The starting design, a 65-residue minibinder, laid its first helix across the target, an alkyl hydroperoxide reductase subunit C/thiol specific antioxidant domain-containing protein from Runella.

Target: MVWSKLVLFMSFYLCGLAAHSQGRLFVFYDTECPICQKTTKRLQEMYDKYGQNVAFTAVFSTKSLKKSEIKAFAKEYQFTLPYVIDRKHKLVKRYDARTTPEVVLLNAQDQEVYRGAVDNQFFGLGKYRPKTTEFYLQNALEALTSGKAISPTRTEPVGCLINRRKSD

Starting design: DDEEYYQRFLAQPEQMHRIMAMVAKMDNPGLSGEEALAKTLRSKGFRDEEDWFQYRLRKYLESLQ

Modelled complex:
């Protein structure tokens, strides 16, 4: 009786500790960027699928961004990711983010295991595929949460430039 | 560094405009590029391109504060 209750208690405790234990995803984003806007549905689907295993954080780097603008964006594009406003560009500088959207995926040991584009739909200004054929972030999330090797580990993001100071 | 920041800001509206025109055409393949962009701007609450540019300029000035 007491022994079985102890086992059940330990089981529940260990399950709680597994939440978000497999990694962390930073998504450098901008409410005004048309590529971010176009990408949000697929990003949301990945959050819905992997968000219990990997901690998602959208990083908005615009200093003048207002809470009302984020609320309007969230309503318009059905965006429910947790987010921060990186007002001092600490995360932008730490990860050398240059583009929105640009993603950085860390494993449980805080090692970068993937960075770059969400997918291959856009490959330059005015250059896009009618149908996405490579799902870089989704495949990286699946590999990470399944304990498999991630490939590719880096791609070139395409999007809007982050306006940052070198000194920041 | 302030000069580099200013120059990137001046370039940003043009880049965002080109990206917006691209996405507008993707979303409206049966419209001309001009018609697609006009439709997209109106859906975002802007009367025209000048209205959008003035909005971007205001956002820049706010970022200096």
């Amino acid at each position: 009786m007491v022994w079985s209750k102890l086992v059940l208690f330990m089981s529940f405790y260990l399950c709680g500790l597994a939440a978000h234990s497999q990694g962390r995803l930073f998504v450098f984003y901008d409410t005004e960027c048309p590529i971010c806007q176009k990408t949000t549905k697929r990003l949301q689907e990945m959050y819905d699928k992997y968000g219990q295993n990997v901690a998602f954080t959208a990083v908005f780097s615009t200093k003048s961004l207002k809470k009302s603008e984020i609320k309007a964006f969230a309503k318009e594009y059905q965006f429910t990711l947790p987010y921060v406003i990186d007002r001092k560009h600490k995360l932008v500088k730490r990860y050398d983010a240059r583009t929105t959207p640009e993603v950085v995926l860390l494993n449980a040991q805080d090692q970068e295991v993937y960075r770059g584009a969400v997918d291959n739909q856009f490959f330059g200004l005015g250059k896009y595929r009618p149908k996405t054929t490579e799902f870089y972030l989704q495949n990286a999330l699946e590999a990470l949460t399944s304990g498999k090797a991630i490939s590719p580990t880096r791609t070139e993001p395409v999007g809007c430039l982050i306006n940052r100071r070198k000194s920041d | 560094d302030d000069e580099e920041y200013y120059q990137r800001f001046l370039a940003q509206p043009e880049q965002m405009h080109r990206i917006m025109a691209m996405v507008a055409k993707m979303d409206n393949p049966g419209l001309s590029g001009e018609e697609a962009l006009a439709k997209t701007l109106r859906s975002k609450g802007f009367r025209d391109e000048e209205d959008w540019f003035q909005y971007r300029l205001r956002k820049y000035l706010e970022s200096l504060q």

Binder Met16, Ile19, Met20, Met22, Val23 and Met26 covered a largely nonpolar target patch including Pro34, Ile35, Phe122, Leu125, Tyr128 and Cys160. Around it, binder Asp2, Asp27 and Lys59 formed salt bridges with target Arg165, Lys38 and Glu69, respectively. All structures and binding effects here were computed, not measured. Each candidate was built from and compared with the best design so far, called the reference.

R8Y+M16I changed two helix 1 residues: Arg8, hydrogen-bonded to target Asn163, and Met16, resting against target Cys160. The pair was predicted to be severely damaging. No reliable binding pose emerged, and neither substitution could be singled out.

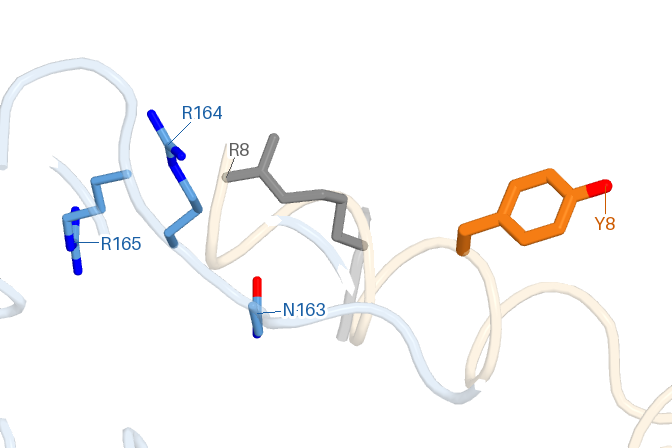
R8Y overlaid on the reference pose near target Asn163, Arg164 and Arg165, with the old side chain gray, the new one orange and target residues blue. Only one of the repeated predictions is pictured each time, with dashes for its possible hydrogen bonds; the discussion ignores those that don't recur across predictions.

Y5F+I19W+Y55F removed hydroxyls from tyrosines touching target Asn163 and Arg165 (binder Tyr5) and Glu32 (binder Tyr55), and enlarged Ile19, which sat among target Pro34, Ile35, Leu125 and Cys160. The modelled interaction got far weaker, leaving the pose uncertain. Tryptophan may have been too bulky, although the lost hydroxyls could also have mattered.

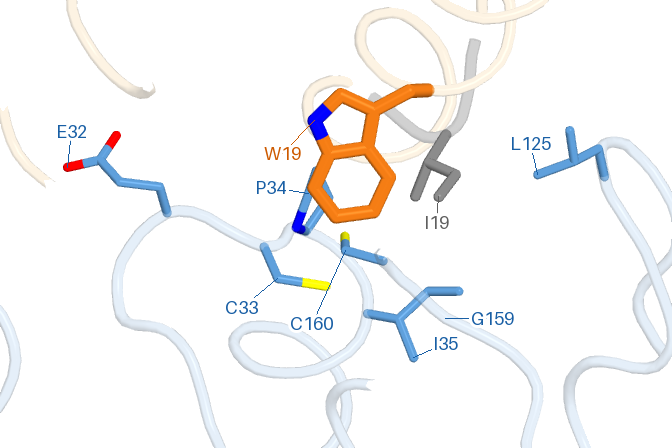
I19W overlaid on the reference pose among target Pro34, Ile35, Leu125 and Cys160.

I19A trimmed the same isoleucine to a methyl side chain. This was computed to be highly unfavorable, and the binder could not be placed reliably. Isoleucine probably supplied nonpolar packing that alanine was too short to provide.

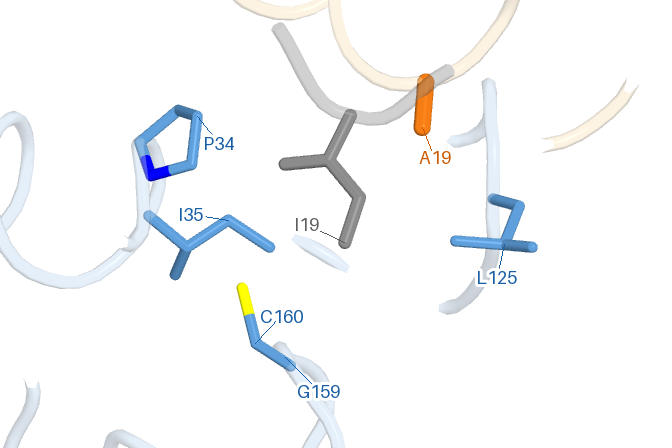
I19A overlaid on the reference pose beside target Pro34, Ile35 and Leu125.

V23I+S63L enlarged binder Val23, which lay against target Pro34, and Ser63 in helix 3, which grazed target Lys63 and Ser64. The candidate was expected to be a much weaker binder. Crowding near target Pro34 was plausible, but there was no dependable pose, and S63L could have contributed.

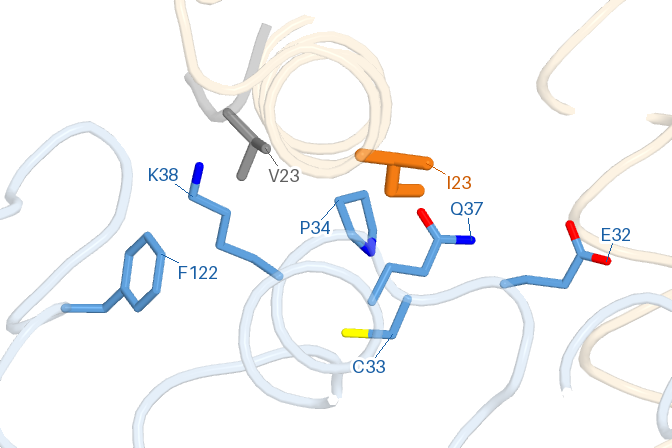
V23I overlaid on the reference pose near target Pro34, Lys38 and Phe122.

Q15N+K59R replaced binder Gln15, which contacted target Leu161, and Lys59 in helix 3, the partner of target Glu69. The modelled interaction got stronger, and this candidate became the reference. Binder Asn15 hydrogen-bonded to the backbone of target Gly159 and Leu161, while binder Arg59 bridged target Glu32 and Glu69 and hydrogen-bonded to target Ser64. The shorter amide, the broader guanidinium group or both may have fitted these polar partners better.

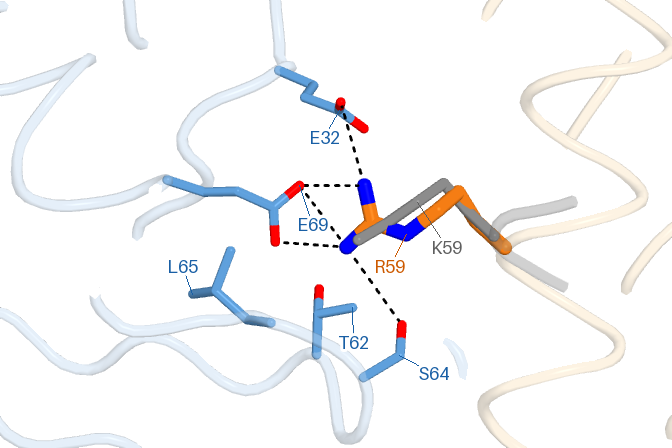
K59R with target Glu32, Ser64 and Glu69.

Q12E+E62H+L64E altered binder Gln12, hydrogen-bonded to the backbone of target Leu161 and Ile162; Glu62, which brushed target Ser64; and Leu64, whose backbone bonded to target Arg165. The set was computed to be unfavorable. Binder Glu12 kept its packing but lost the hydrogen bonds, His62 met target Ser64, and Glu64 had no stable contact. Target Glu32 also lost polar bonds to binder Tyr55 and Arg59, so several causes were possible.

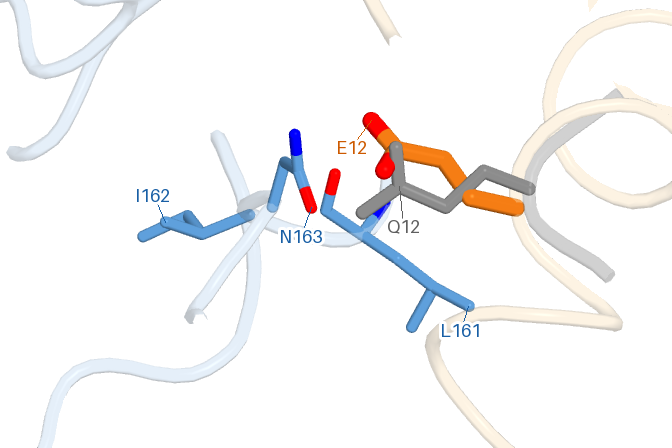
Q12E beside target Leu161, Ile162 and Asn163.

I19L+R59Y reshaped binder Ile19 in the nonpolar patch and replaced the arginine linking target Glu32, Ser64 and Glu69. A far weaker binder was expected, and no trustworthy pose was found. Altered branching at position 19 or lost positive charge at 59 could have been responsible.

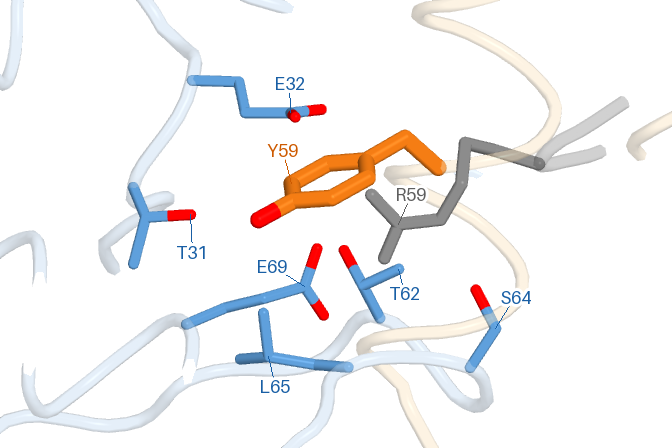
R59Y overlaid on the reference pose near target Glu32, Ser64 and Glu69.

Y5D put an acid in place of binder Tyr5, then lying against target Arg164 and Arg165. It was predicted to be advantageous and was carried forward. The aspartate formed a salt bridge with target Arg164, and binder Glu4 gained one with target Arg98. A smaller polar side chain probably suited this basic loop better.

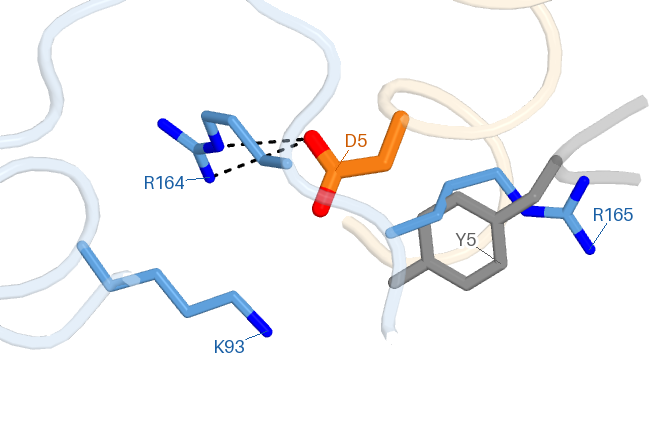
Y5D near target Arg164 and Arg165, with the old binder overlaid on the new pose.

R56K exchanged a helix 3 arginine that had no persistent target contact. The modelled interaction was essentially unchanged, so the reference stayed. The lysine paired with target Glu32, but salt bridges to target Arg98 and Arg164 disappeared, perhaps offsetting the gain.

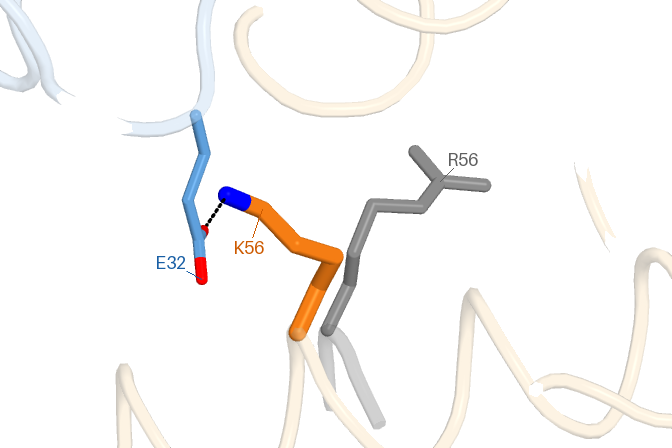
R56K with target Glu32.

L64A shortened binder Leu64, which by then only skimmed target Ser167. The substitution was predicted to be damaging. Alanine lightly touched target Arg165, and binder Arg59 lost backbone-mediated hydrogen bonds with target Ser64, suggesting an indirect effect on how helix 3 sat.

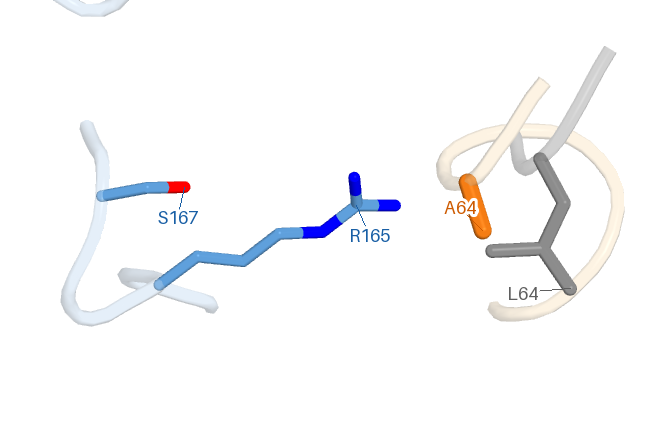
L64A near target Arg165 and Ser167.

F9D replaced a helix 1 ring that leaned on target Arg165. The modelled interaction got weaker. Aspartate formed a salt bridge with that arginine, but binder Glu4 and Asp5 lost theirs with target Arg98 and Arg164. Another charge may have been a poor trade for the ring's packing.

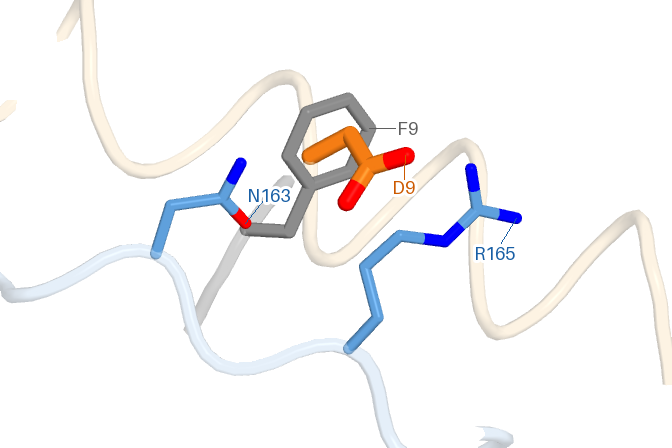
F9D beside target Asn163 and Arg165.

A11R+P13V+R56K changed binder Ala11, in marginal contact with target Leu161, and binder Pro13 and Arg56, neither steadily touching the target. The combination was computed to be favorable and became the reference. Binder Lys56 paired with target Glu32, Asp5 switched to target Arg165, and Arg8 bonded to target Asn163, while positions 11 and 13 gained no contacts. Since R56K alone had been neutral, one or both helix 1 substitutions seemed necessary, possibly because removing proline changed the helix's shape.

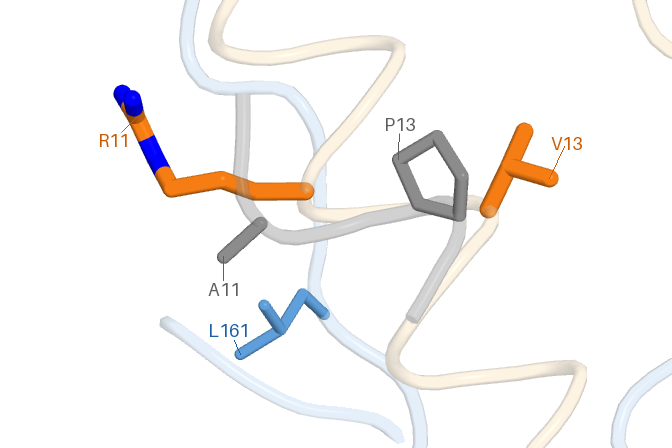
A11R and P13V with target Leu161.

R18Q+G33P+Y60W replaced binder Arg18, which lay on target Leu125; Gly33 in helix 2, without a steady contact; and Tyr60, which grazed target Asn163. The set was predicted to be tolerated but was not adopted. The new residues made faint contact at most, and binder Met22 reached target Leu125, perhaps compensating for the arginine.

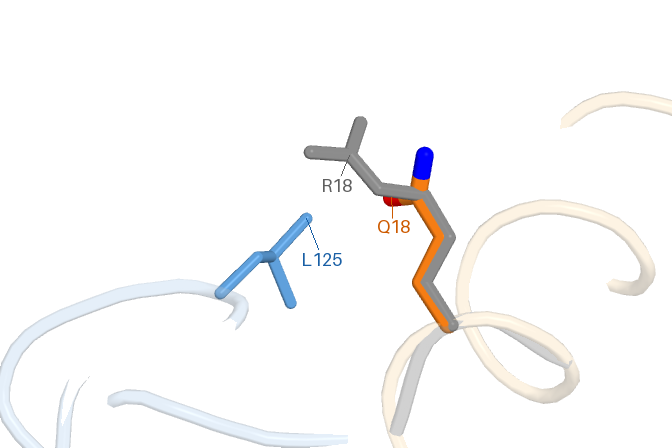
R18Q beside target Leu125.

Q12S shortened the glutamine bonded to the backbone of target Leu161. The candidate was expected to bind about as well, and the reference was kept. Serine only brushed target Leu161 and Asn163, suggesting that this hydrogen bond was dispensable.

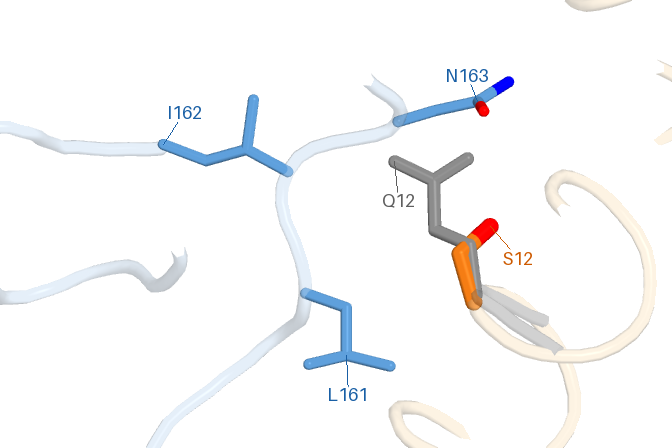
Q12S near target Leu161, Ile162 and Asn163.

M22T replaced the methionine covering target Phe122, Gly126 and Tyr128. It was computed to be neutral and was not retained. Threonine lost contact with target Phe122 but hydrogen-bonded to the backbone of target Gly126, apparently an even exchange.

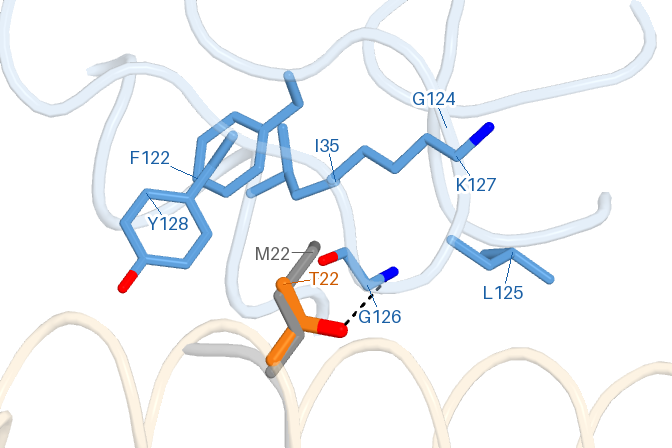
M22T with target Phe122, Gly126 and Tyr128.

M22F+E62Y placed rings at that same position and at binder Glu62, which skimmed target Ser64. The modelled interaction held steady, leaving the reference in place. Phenylalanine kept the methionine's partners and added target Lys127, while tyrosine made no lasting contact. This loop seemed to accept varied side-chain sizes at position 22.

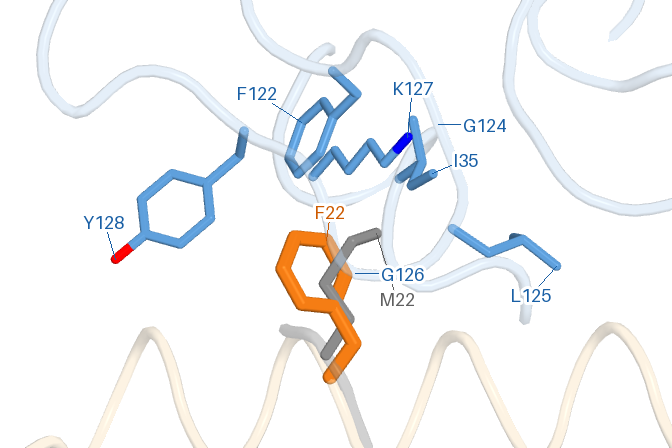
M22F with target Phe122, Gly126, Lys127 and Tyr128.

Q7R+M16H+K25L changed binder Gln7, which lacked a steady partner; Met16, against target Cys160; and Lys25, just touching target Tyr128. These were predicted to be tolerated and were not carried forward. Histidine bonded to the backbone of target Glu32 and contacted target Pro34, possibly replacing the packing that binder Met20 lost there.

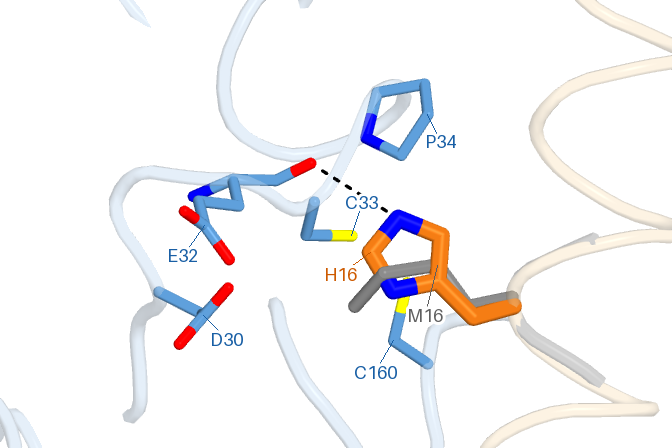
M16H near target Glu32, Pro34 and Cys160.

D5H removed the acid paired with target Arg165. Predicted binding stayed about level, and the aspartate was kept. Histidine lay against target Asn163 and bonded to it through its own backbone, while binder Glu4 paired with target Lys166. Negative charge at position 5 therefore appeared optional.

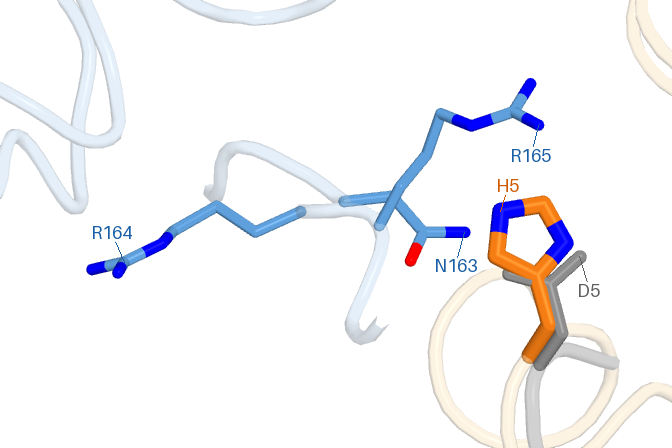
D5H beside target Asn163, Arg164 and Arg165.

F9H+K44Q replaced binder Phe9, by then only grazing target Asn163, and Lys44 in helix 2, hydrogen-bonded to target Gln37. The pair was computed to make little difference and was not adopted. Both new residues touched those partners only lightly, suggesting that the lysine's bond contributed little.

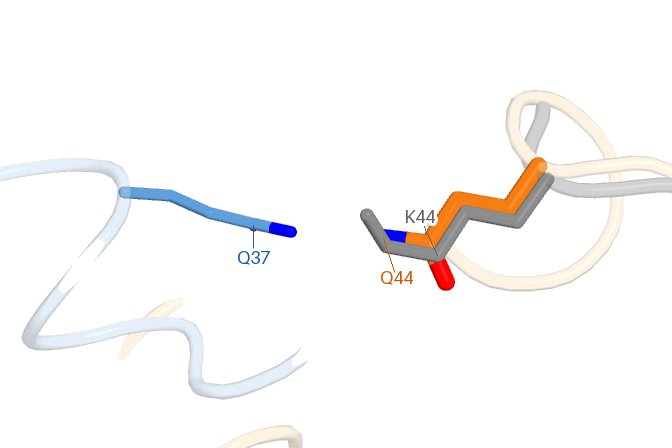
K44Q with target Gln37.

The best design overall carried Y5D+A11R+P13V+Q15N+R56K+K59R. It was expected to be a far stronger binder than the starting design, and its interface was predicted with confidence.

Final design: DDEEDYQRFLRQVENMHRIMAMVAKMDNPGLSGEEALAKTLRSKGFRDEEDWFQYKLRRYLESLQ

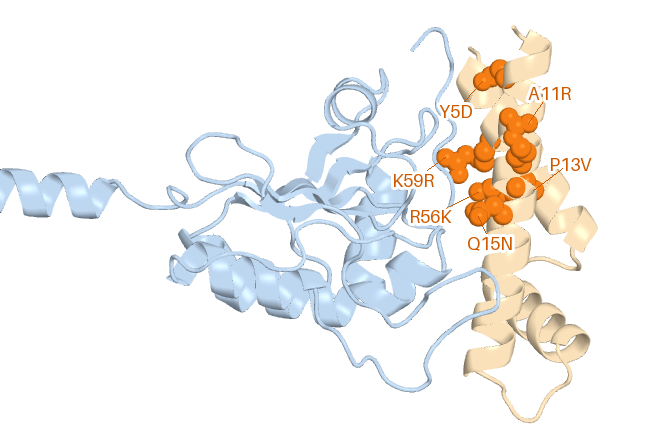
The final complex, with the target pale blue, the binder pale orange and side chains differing from the start as orange spheres.

The predictions favored a nonpolar face on helix 1, centered on binder Ile19 against target Pro34, Ile35, Leu125 and Cys160 and flanked by binder Val23 and Met26. Around it, they favored a short amide at position 15 for the backbone of target Gly159 and Leu161, together with arginine at 59 near target Ser64 and Glu69. Aspartate or histidine at 5 suited the target's basic loop, and lysine at 56, facing target Glu32, came with a gain only alongside A11R+P13V. Binder position 22 accepted threonine or phenylalanine, and 12 accepted serine. The predictions argued against shrinking binder Ile19 or Leu64 to alanine and against aspartate at 9, despite its new salt bridge. Other replacements of binder Ile19, along with R8Y, M16I, V23I, Q12E and R59Y, also warranted caution, although each was tested only in combination.